# Substitutions in a helical minibinder against a putative pre-16S rRNA nuclease

Target sequence: MPDGTRLGLDWGKARIGVAAANAGTTFAYPVETVTAGPDELQRLVSIVREFEPGVIYVGLPLTLKGERSFAAEFVLGKAAALAAVVAPVHVRLVDERMSTASASRSLGSAGRRAKQQRSVIDQAAAVEILQRAIDAEERDGEPVGEPAPKEEL

Starting binder sequence: SLEIRQLERALYLASDAIRLLYRAYKALEEGDEEGKDKAVKALIRVIKGMGKALKIFEELKRAEQ

Computed backbone of the complex, before any changes:
């Protein structure tokens, strides 16, 4: 059972939702929403240095059949880049199929929501991703998901 | 619903906050400075997280208008 702080990320094209859970506790909480773009890794590294996590969970939006969508390929590339800069902190991909967070972002909420509401939805999504991973850790006794891919050199 | 989950989140984080506060108190009583500092830092994070969860709840309720 990992004992360290855990981070959870909902990595979208425009915004990255961030959640955390403290070492020795079981409940995830929202941290912030990071603006995606050229400065995203710098901000994420700063958050990683502050929280000193043992593992970072990144949601992977697979299709219902478990196949990598275009969105999943985007996230895999981002996770690989993060893993390279935060080593030796582990970055792991966790399955988001049929998650409430994914469904909420995709359906009915997008057309009428203000910018501030989109930001808080991203954080709520990150909390759900992380909480699901923590619950699975408790059942399995080890970190869940798959390691982030290595960057090609 | 997503908004109800934010209240539940805050409730569960309150239980974590109580445990962390007790942990800090015990560490202080035992002279464990490192343990006290870690528990207080974690407690502050949980309290900030509770506030954000409640803010998320409020924002989601307004979206129903």

The target was a putative pre-16S rRNA nuclease from Actinomycetes. Its site comprised a loop and strand spanning Asn22 to Glu32, a patch around Glu50 and Phe51, and helical surfaces bearing Thr100, Val120, Val127 and Gln131. The 65-residue binder met this site with two helices. All structures and binding changes were computed, and none was measured in the laboratory.

## 1. p.Ala42Glu and p.Gly49Ala

As a variant of the starting design, the p.Ala42Glu, p.Gly49Ala mutant was predicted to be a far weaker binder, and no reliable complex emerged. In helix 2, binder Ala42 had rested against target Asn22 and hydrogen-bonded to it through its backbone, while Gly49 had grazed target Tyr29 and Pro30. Either enlargement could have crowded the interface.

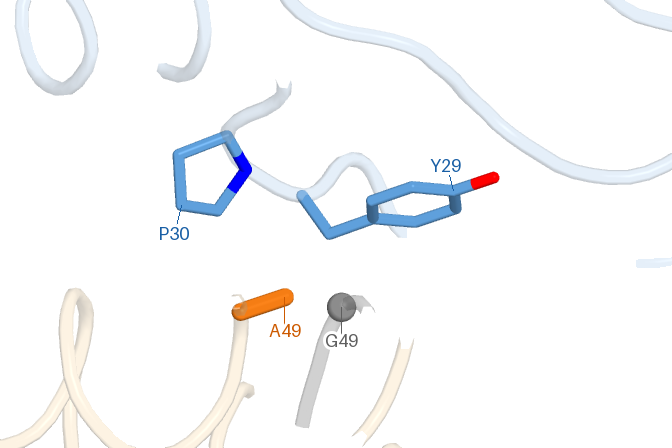
Close-up of p.Gly49Ala beside target Tyr29 and Pro30, with the old residue gray, the new one orange and the target blue. Only one of the repeated predictions is pictured each time, with dashes for its possible hydrogen bonds; some don't hold up in repeat predictions, and the text doesn't count them.

## 2. p.Leu60Arg and p.Arg62Gln

In the model, p.Leu60Arg with p.Arg62Gln appeared to leave the binder much worse at binding, with no dependable placement. Binder Leu60 had lain lightly against target Arg113 and Ile121, and binder Arg62 against target Gln117. A new positive charge near Arg113 may have been repelled, although the substitutions were not separated.

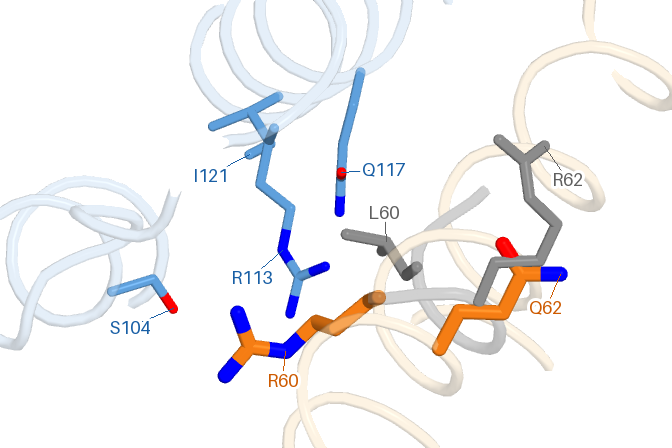
Close-up of p.Leu60Arg and p.Arg62Gln with target Ser104, Arg113, Gln117 and Ile121.

## 3. p.Ile56Gln and p.Glu59Asp

Predicted binding of the p.Ile56Gln, p.Glu59Asp mutant was severely impaired, and its orientation was unresolved. Binder Ile56 had bridged target Pro30 and Val120, and binder Glu59 had also leaned on Val120. Polar glutamine and shorter aspartate would both be expected to cover this nonpolar patch less well.

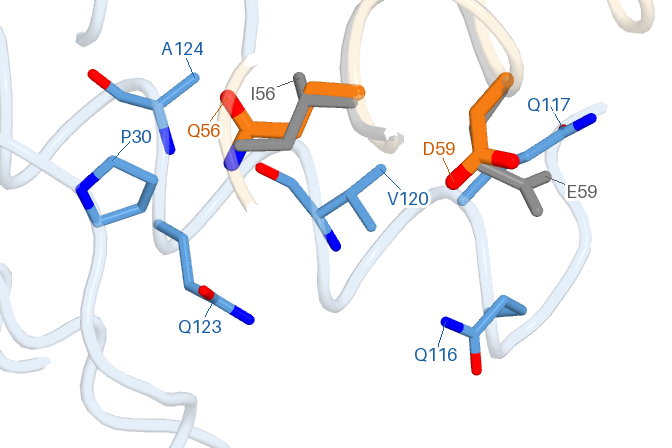
p.Ile56Gln and p.Glu59Asp superimposed on the earlier pose, near target Pro30 and Val120.

## 4. p.Asp16Ile and p.Glu59Ser

With p.Asp16Ile and p.Glu59Ser, the binder was expected to bind far less avidly, and could not be placed with confidence. Binder Asp16, in helix 1, had sat against target Thr25 and Phe27. Isoleucine offered that loop no polar group, while serine probably fell short of target Val120.

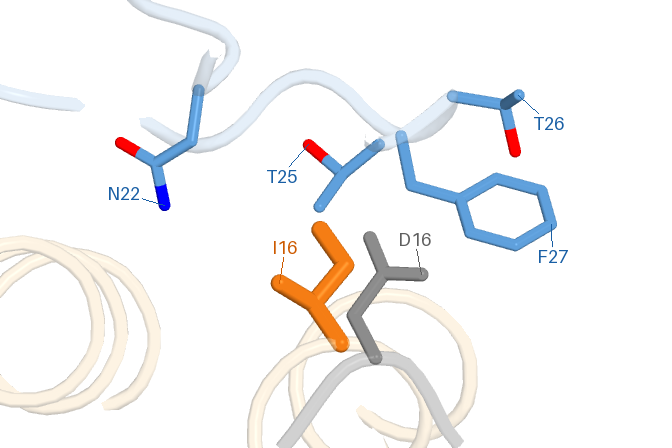
p.Asp16Ile superimposed on the earlier pose, near target Thr25, Thr26 and Phe27.

## 5. p.Tyr12Leu and p.Arg45Gln

The p.Tyr12Leu, p.Arg45Gln mutant was predicted to be a stronger binder than the starting design and became the running best. Binder Leu12 preserved the packing against target Phe27. Binder Arg45 had touched target Tyr29 and Phe51 and hydrogen-bonded to the Glu50 backbone; Gln45 kept Phe51 and bonded instead to target Asn22, a natural partner for another amide. Binder Ala42 lost its backbone bond to Asn22, while Asp16 gained a bond to the backbone of target Thr26. Neither substitution could be credited alone.

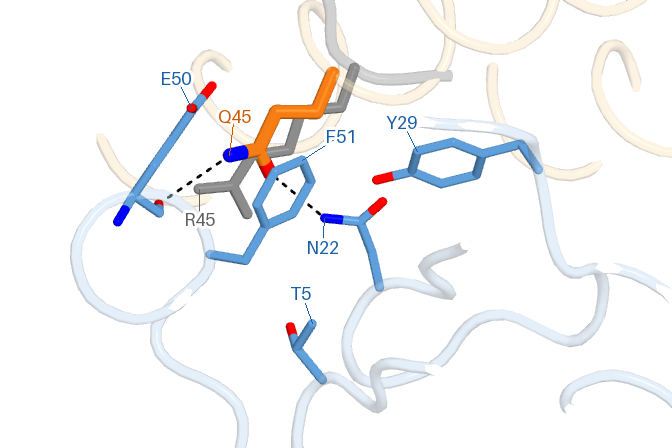
Close-up of p.Arg45Gln with target Asn22, Tyr29, Glu50 and Phe51.

## 6. p.Gly49Met and p.Glu64Trp

Together, p.Gly49Met and p.Glu64Trp appeared to leave the modelled binder far worse at binding than the running best, without a credible complex. Binder Glu64 had made no lasting target contact, so suspicion fell on Gly49, where methionine may not have fitted beside target Tyr29 and Pro30.

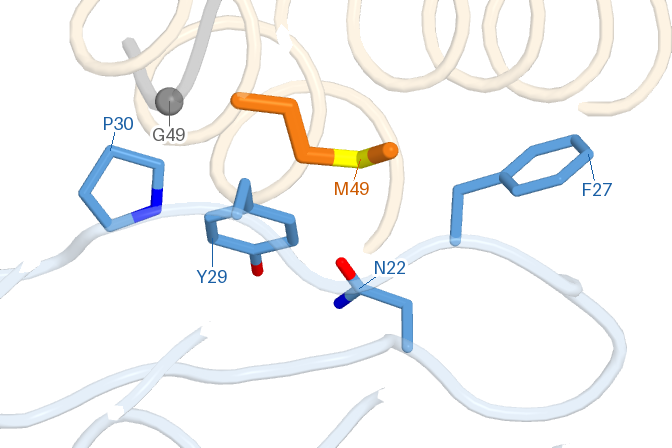
p.Gly49Met superimposed on the earlier pose, near target Phe27, Tyr29 and Pro30.

## 7. p.Gln45Leu and p.Ala63Asn

In terms of predicted binding, the p.Gln45Leu, p.Ala63Asn mutant was impaired. Binder Leu45 could not reproduce glutamine's hydrogen bond and merely brushed target Asn22, Tyr29 and Phe51. Binder Asn63 lost alanine's slight contact with target Arg113 and Gln117. Although binder Ala42 regained its backbone bond to Asn22, the result suggested that position 45 benefited from a polar tip.

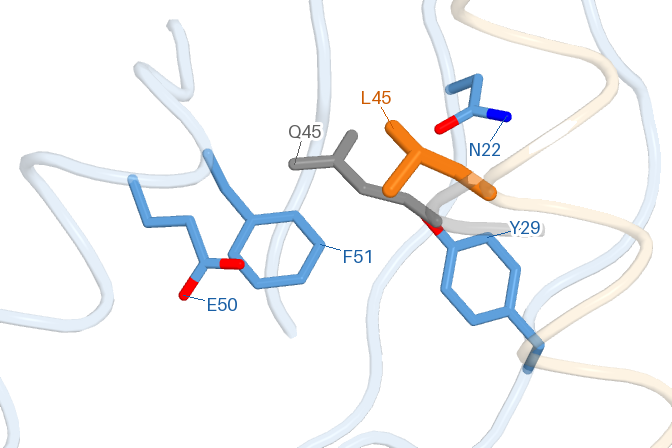
Close-up of p.Gln45Leu with target Asn22, Tyr29, Glu50 and Phe51.

## 8. p.Leu2Glu and p.Asp16Lys

With p.Leu2Glu and p.Asp16Lys, the binder was predicted to bind much less avidly, and its position became uncertain. Binder Leu2 had no steady partner, whereas Asp16 had hydrogen-bonded to the backbone of target Thr26 and Phe27. A carboxylate can accept bonds from backbone NH groups and a lysine side chain cannot, making position 16 the likelier cause.

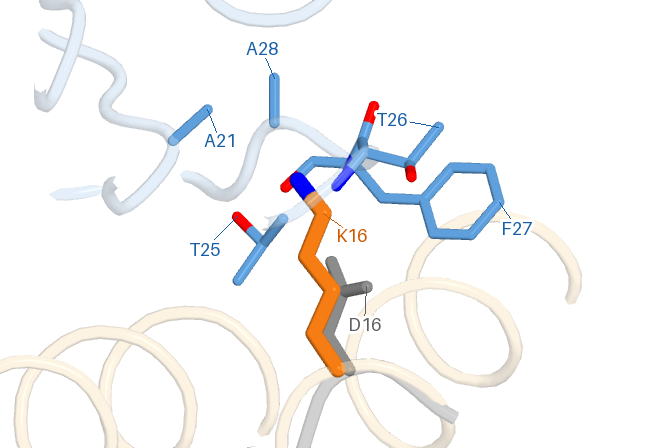
p.Asp16Lys superimposed on the earlier pose, near target Thr25, Thr26 and Phe27.

## 9. p.Gly49Val and p.Ala63Leu

As a variant of the running best, the p.Gly49Val, p.Ala63Leu mutant was computed to be a far weaker binder, with no trustworthy arrangement. Leucine added bulk near target Arg113 and Gln117. Valine, like alanine and methionine before it, may have kept helix 2 away from target Tyr29 and Pro30, though each had been accompanied by another substitution.

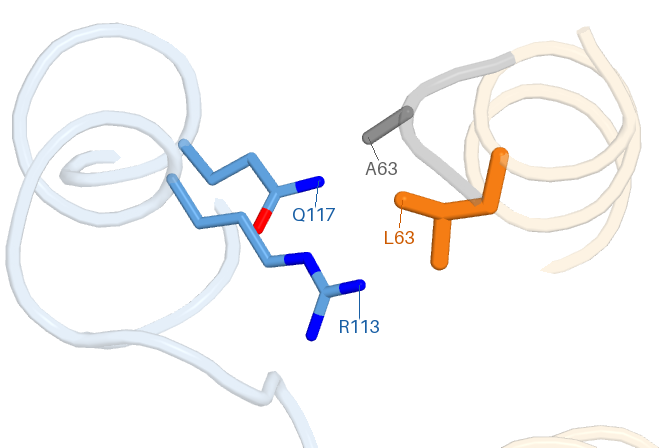
p.Ala63Leu superimposed on the earlier pose, near target Arg113 and Gln117.

## 10. p.Ala14Thr and p.Leu28Tyr

In the model, p.Ala14Thr with p.Leu28Tyr appeared to leave the binder better at binding, and both were carried into the running best. Neither helix 1 position touched the target consistently, before or after. Binder Ala63 settled against target Gln117, but the contacts did not explain how the substitutions helped.

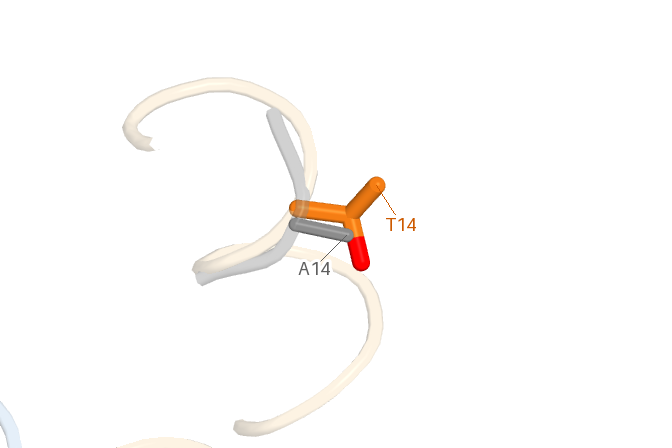
Close-up of p.Ala14Thr, with no target residue near enough to be drawn.

## 11. p.Leu12Met and p.Ala42Asn

Predicted binding of the p.Leu12Met, p.Ala42Asn mutant was essentially unchanged, and the running best was retained. Binder Met12, similarly hydrophobic, still lay against target Phe27, and Asn42 exchanged alanine's packing on target Asn22 for a hydrogen bond. Binder Val46 also reached Asn22, but Arg9 lost its bond to the backbone of target Ala28. These gains and losses may have cancelled.

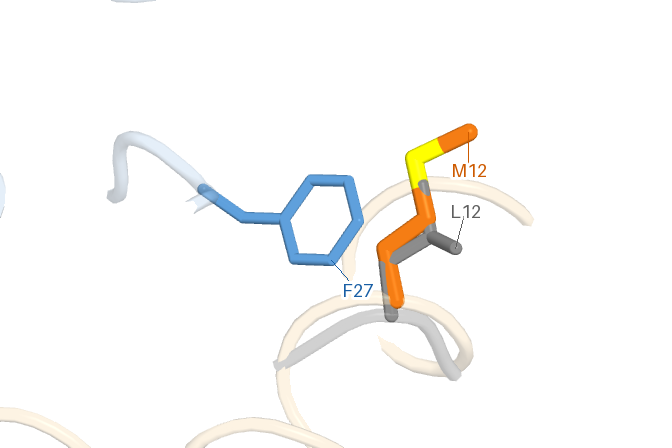
Close-up of p.Leu12Met with target Phe27.

## 12. p.Arg19Leu and p.Ala53Ser

With p.Arg19Leu and p.Ala53Ser, the binder was expected to bind more avidly, and this mutant became the running best. The faint contact at binder position 19 moved from target Thr26 to Gly24, while Ser53, still small, kept alanine's place on target Pro30. Elsewhere, binder Leu2 packed against target Ala101 and binder Leu60 against target Ile121. A subtle reseating of the helices may therefore have mattered more than either local contact.

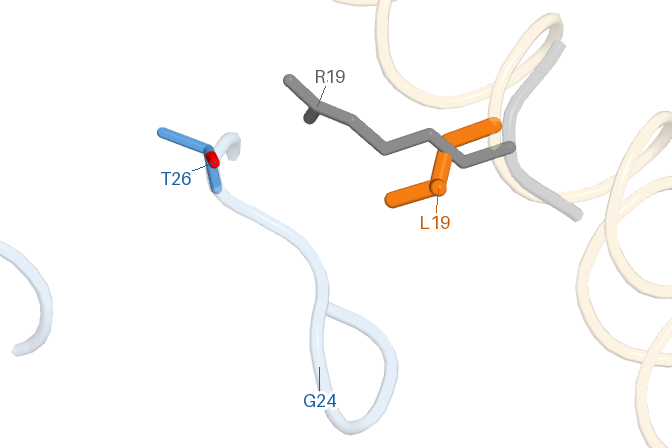
Close-up of p.Arg19Leu with target Gly24 and Thr26.

## 13. p.Leu12Ala and p.Leu20Ile

The p.Leu12Ala, p.Leu20Ile mutant was predicted to be a much weaker binder than the running best. Binder Ala12 still met target Phe27, presumably covering less of its ring, and Ile20 touched target Asn22 as well as leucine's partner, Thr25. Binder Arg23 and Gln45 gained bonds to the target backbone, and Val46 reached Asn22. However, the binder lost the packing of Leu2 and Ala42 and the bond from Asp16 to target Thr26, so the new contacts apparently did not compensate.

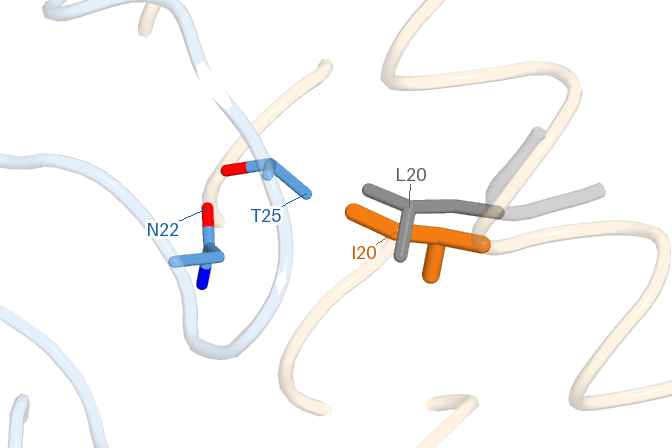
Close-up of p.Leu20Ile with target Asn22 and Thr25.

## 14. p.Asp16Ser and p.Ile56Trp

Combining p.Asp16Ser and p.Ile56Trp appeared to leave the modelled binder far worse at binding, with no convincing bound state. Serine lacked aspartate's charge and reach toward the backbone of target Thr26 and Phe27, and tryptophan may have overfilled the space between target Pro30 and Val120. Either could have sufficed.

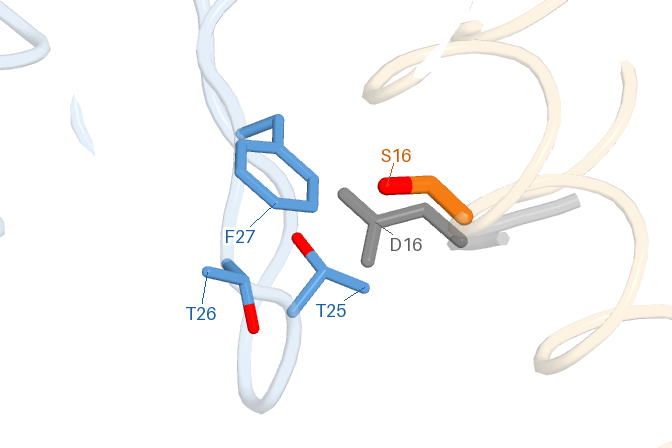
p.Asp16Ser superimposed on the earlier pose, near target Thr25, Thr26 and Phe27.

## 15. p.Ser53Arg and p.Leu60Met

Computed binding of the p.Ser53Arg, p.Leu60Met mutant was greatly impaired, and no reliable placement was found. Binder Ser53 had packed against target Pro30, and binder Leu60 against target Ile121. Methionine was the milder change, so a long, charged arginine where only small residues had sat was the more plausible obstacle.

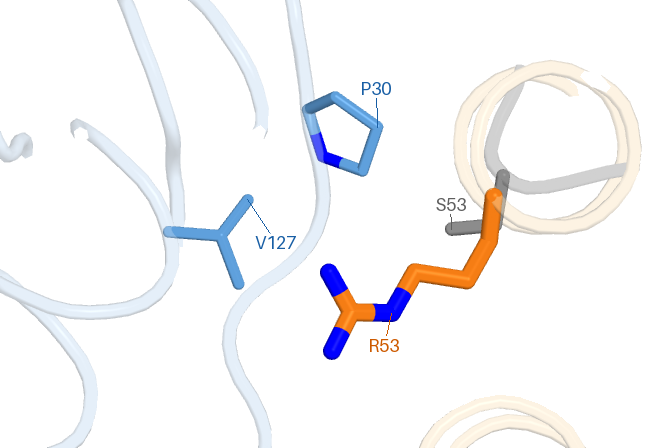
Close-up of p.Ser53Arg with target Pro30 and Val127.

## 16. p.Leu12Ala and p.Lys41Phe

With p.Leu12Ala and p.Lys41Phe, the binder was predicted to bind far less avidly. Binder Phe41 traded lysine's hydrogen bond to the backbone of target Glu50 for packing against Glu50 and Phe51. Binder Gln45 gained target Tyr29 but lost its bond to target Asn22, which again bonded to the binder's Ala42 backbone. Ala12 still touched target Phe27, yet both mutants carrying it had fared poorly, suggesting that the ring needed a larger partner.

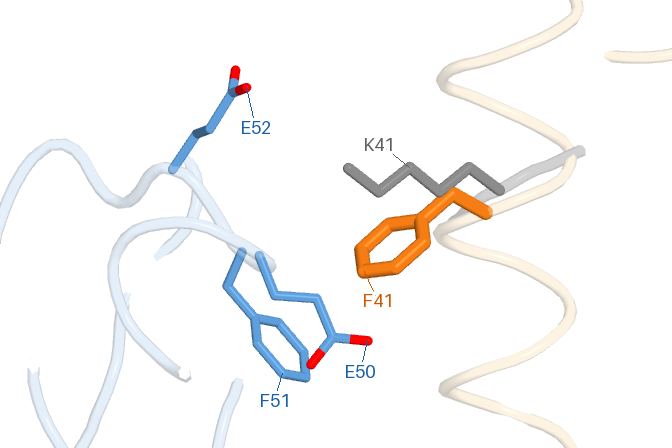
Close-up of p.Lys41Phe with target Glu50, Phe51 and Glu52.

## The resulting design and its interface

Mutant 12 was the best overall, carrying p.Tyr12Leu, p.Ala14Thr, p.Arg19Leu, p.Leu28Tyr, p.Arg45Gln and p.Ala53Ser. It was predicted to bind far better than the starting design, through a confidently modelled interface.

Final binder sequence: SLEIRQLERALLLTSDAILLLYRAYKAYEEGDEEGKDKAVKALIQVIKGMGKSLKIFEELKRAEQ

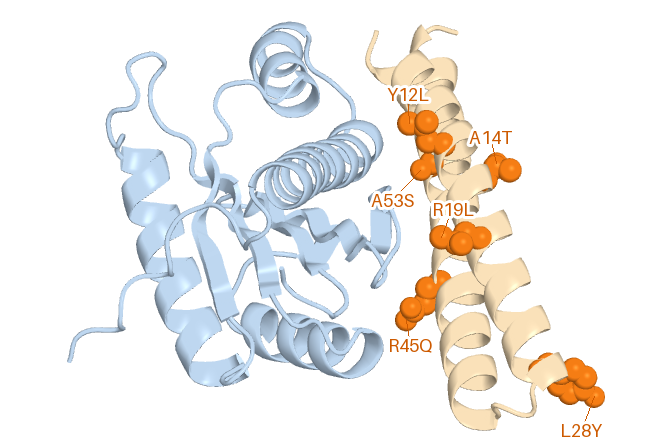
The whole final complex, with the target pale blue, the binder pale orange and side chains differing from the start as orange spheres.

Because substitutions came in pairs, preferences at single positions remained inferences. In binder helix 1, the predictions favored leucine or methionine at position 12 against target Phe27, and Asp16 to engage the backbone of the same loop. Binder Leu13 on target Phe27 and Tyr29, Arg5 on target Thr100, and Arg9 on target Ala28, Val127 and Gln131 also carried the interface but were never varied.

In binder helix 2, the predictions favored polar Lys41 and Gln45 toward target Glu50 and Asn22, glycine at 49 and a small residue at 53 beside target Pro30, and Ile56, Glu59 and Leu60 over target Val120 and Ile121. Binder Lys52, also never varied, bonded to the backbone of target Val31. The changes to avoid, on these predictions, were replacing Asp16, shrinking positions 12 or 59, adding bulk at 49 or 53, making 56 polar or very large, and removing hydrogen-bonding groups at 41 or 45.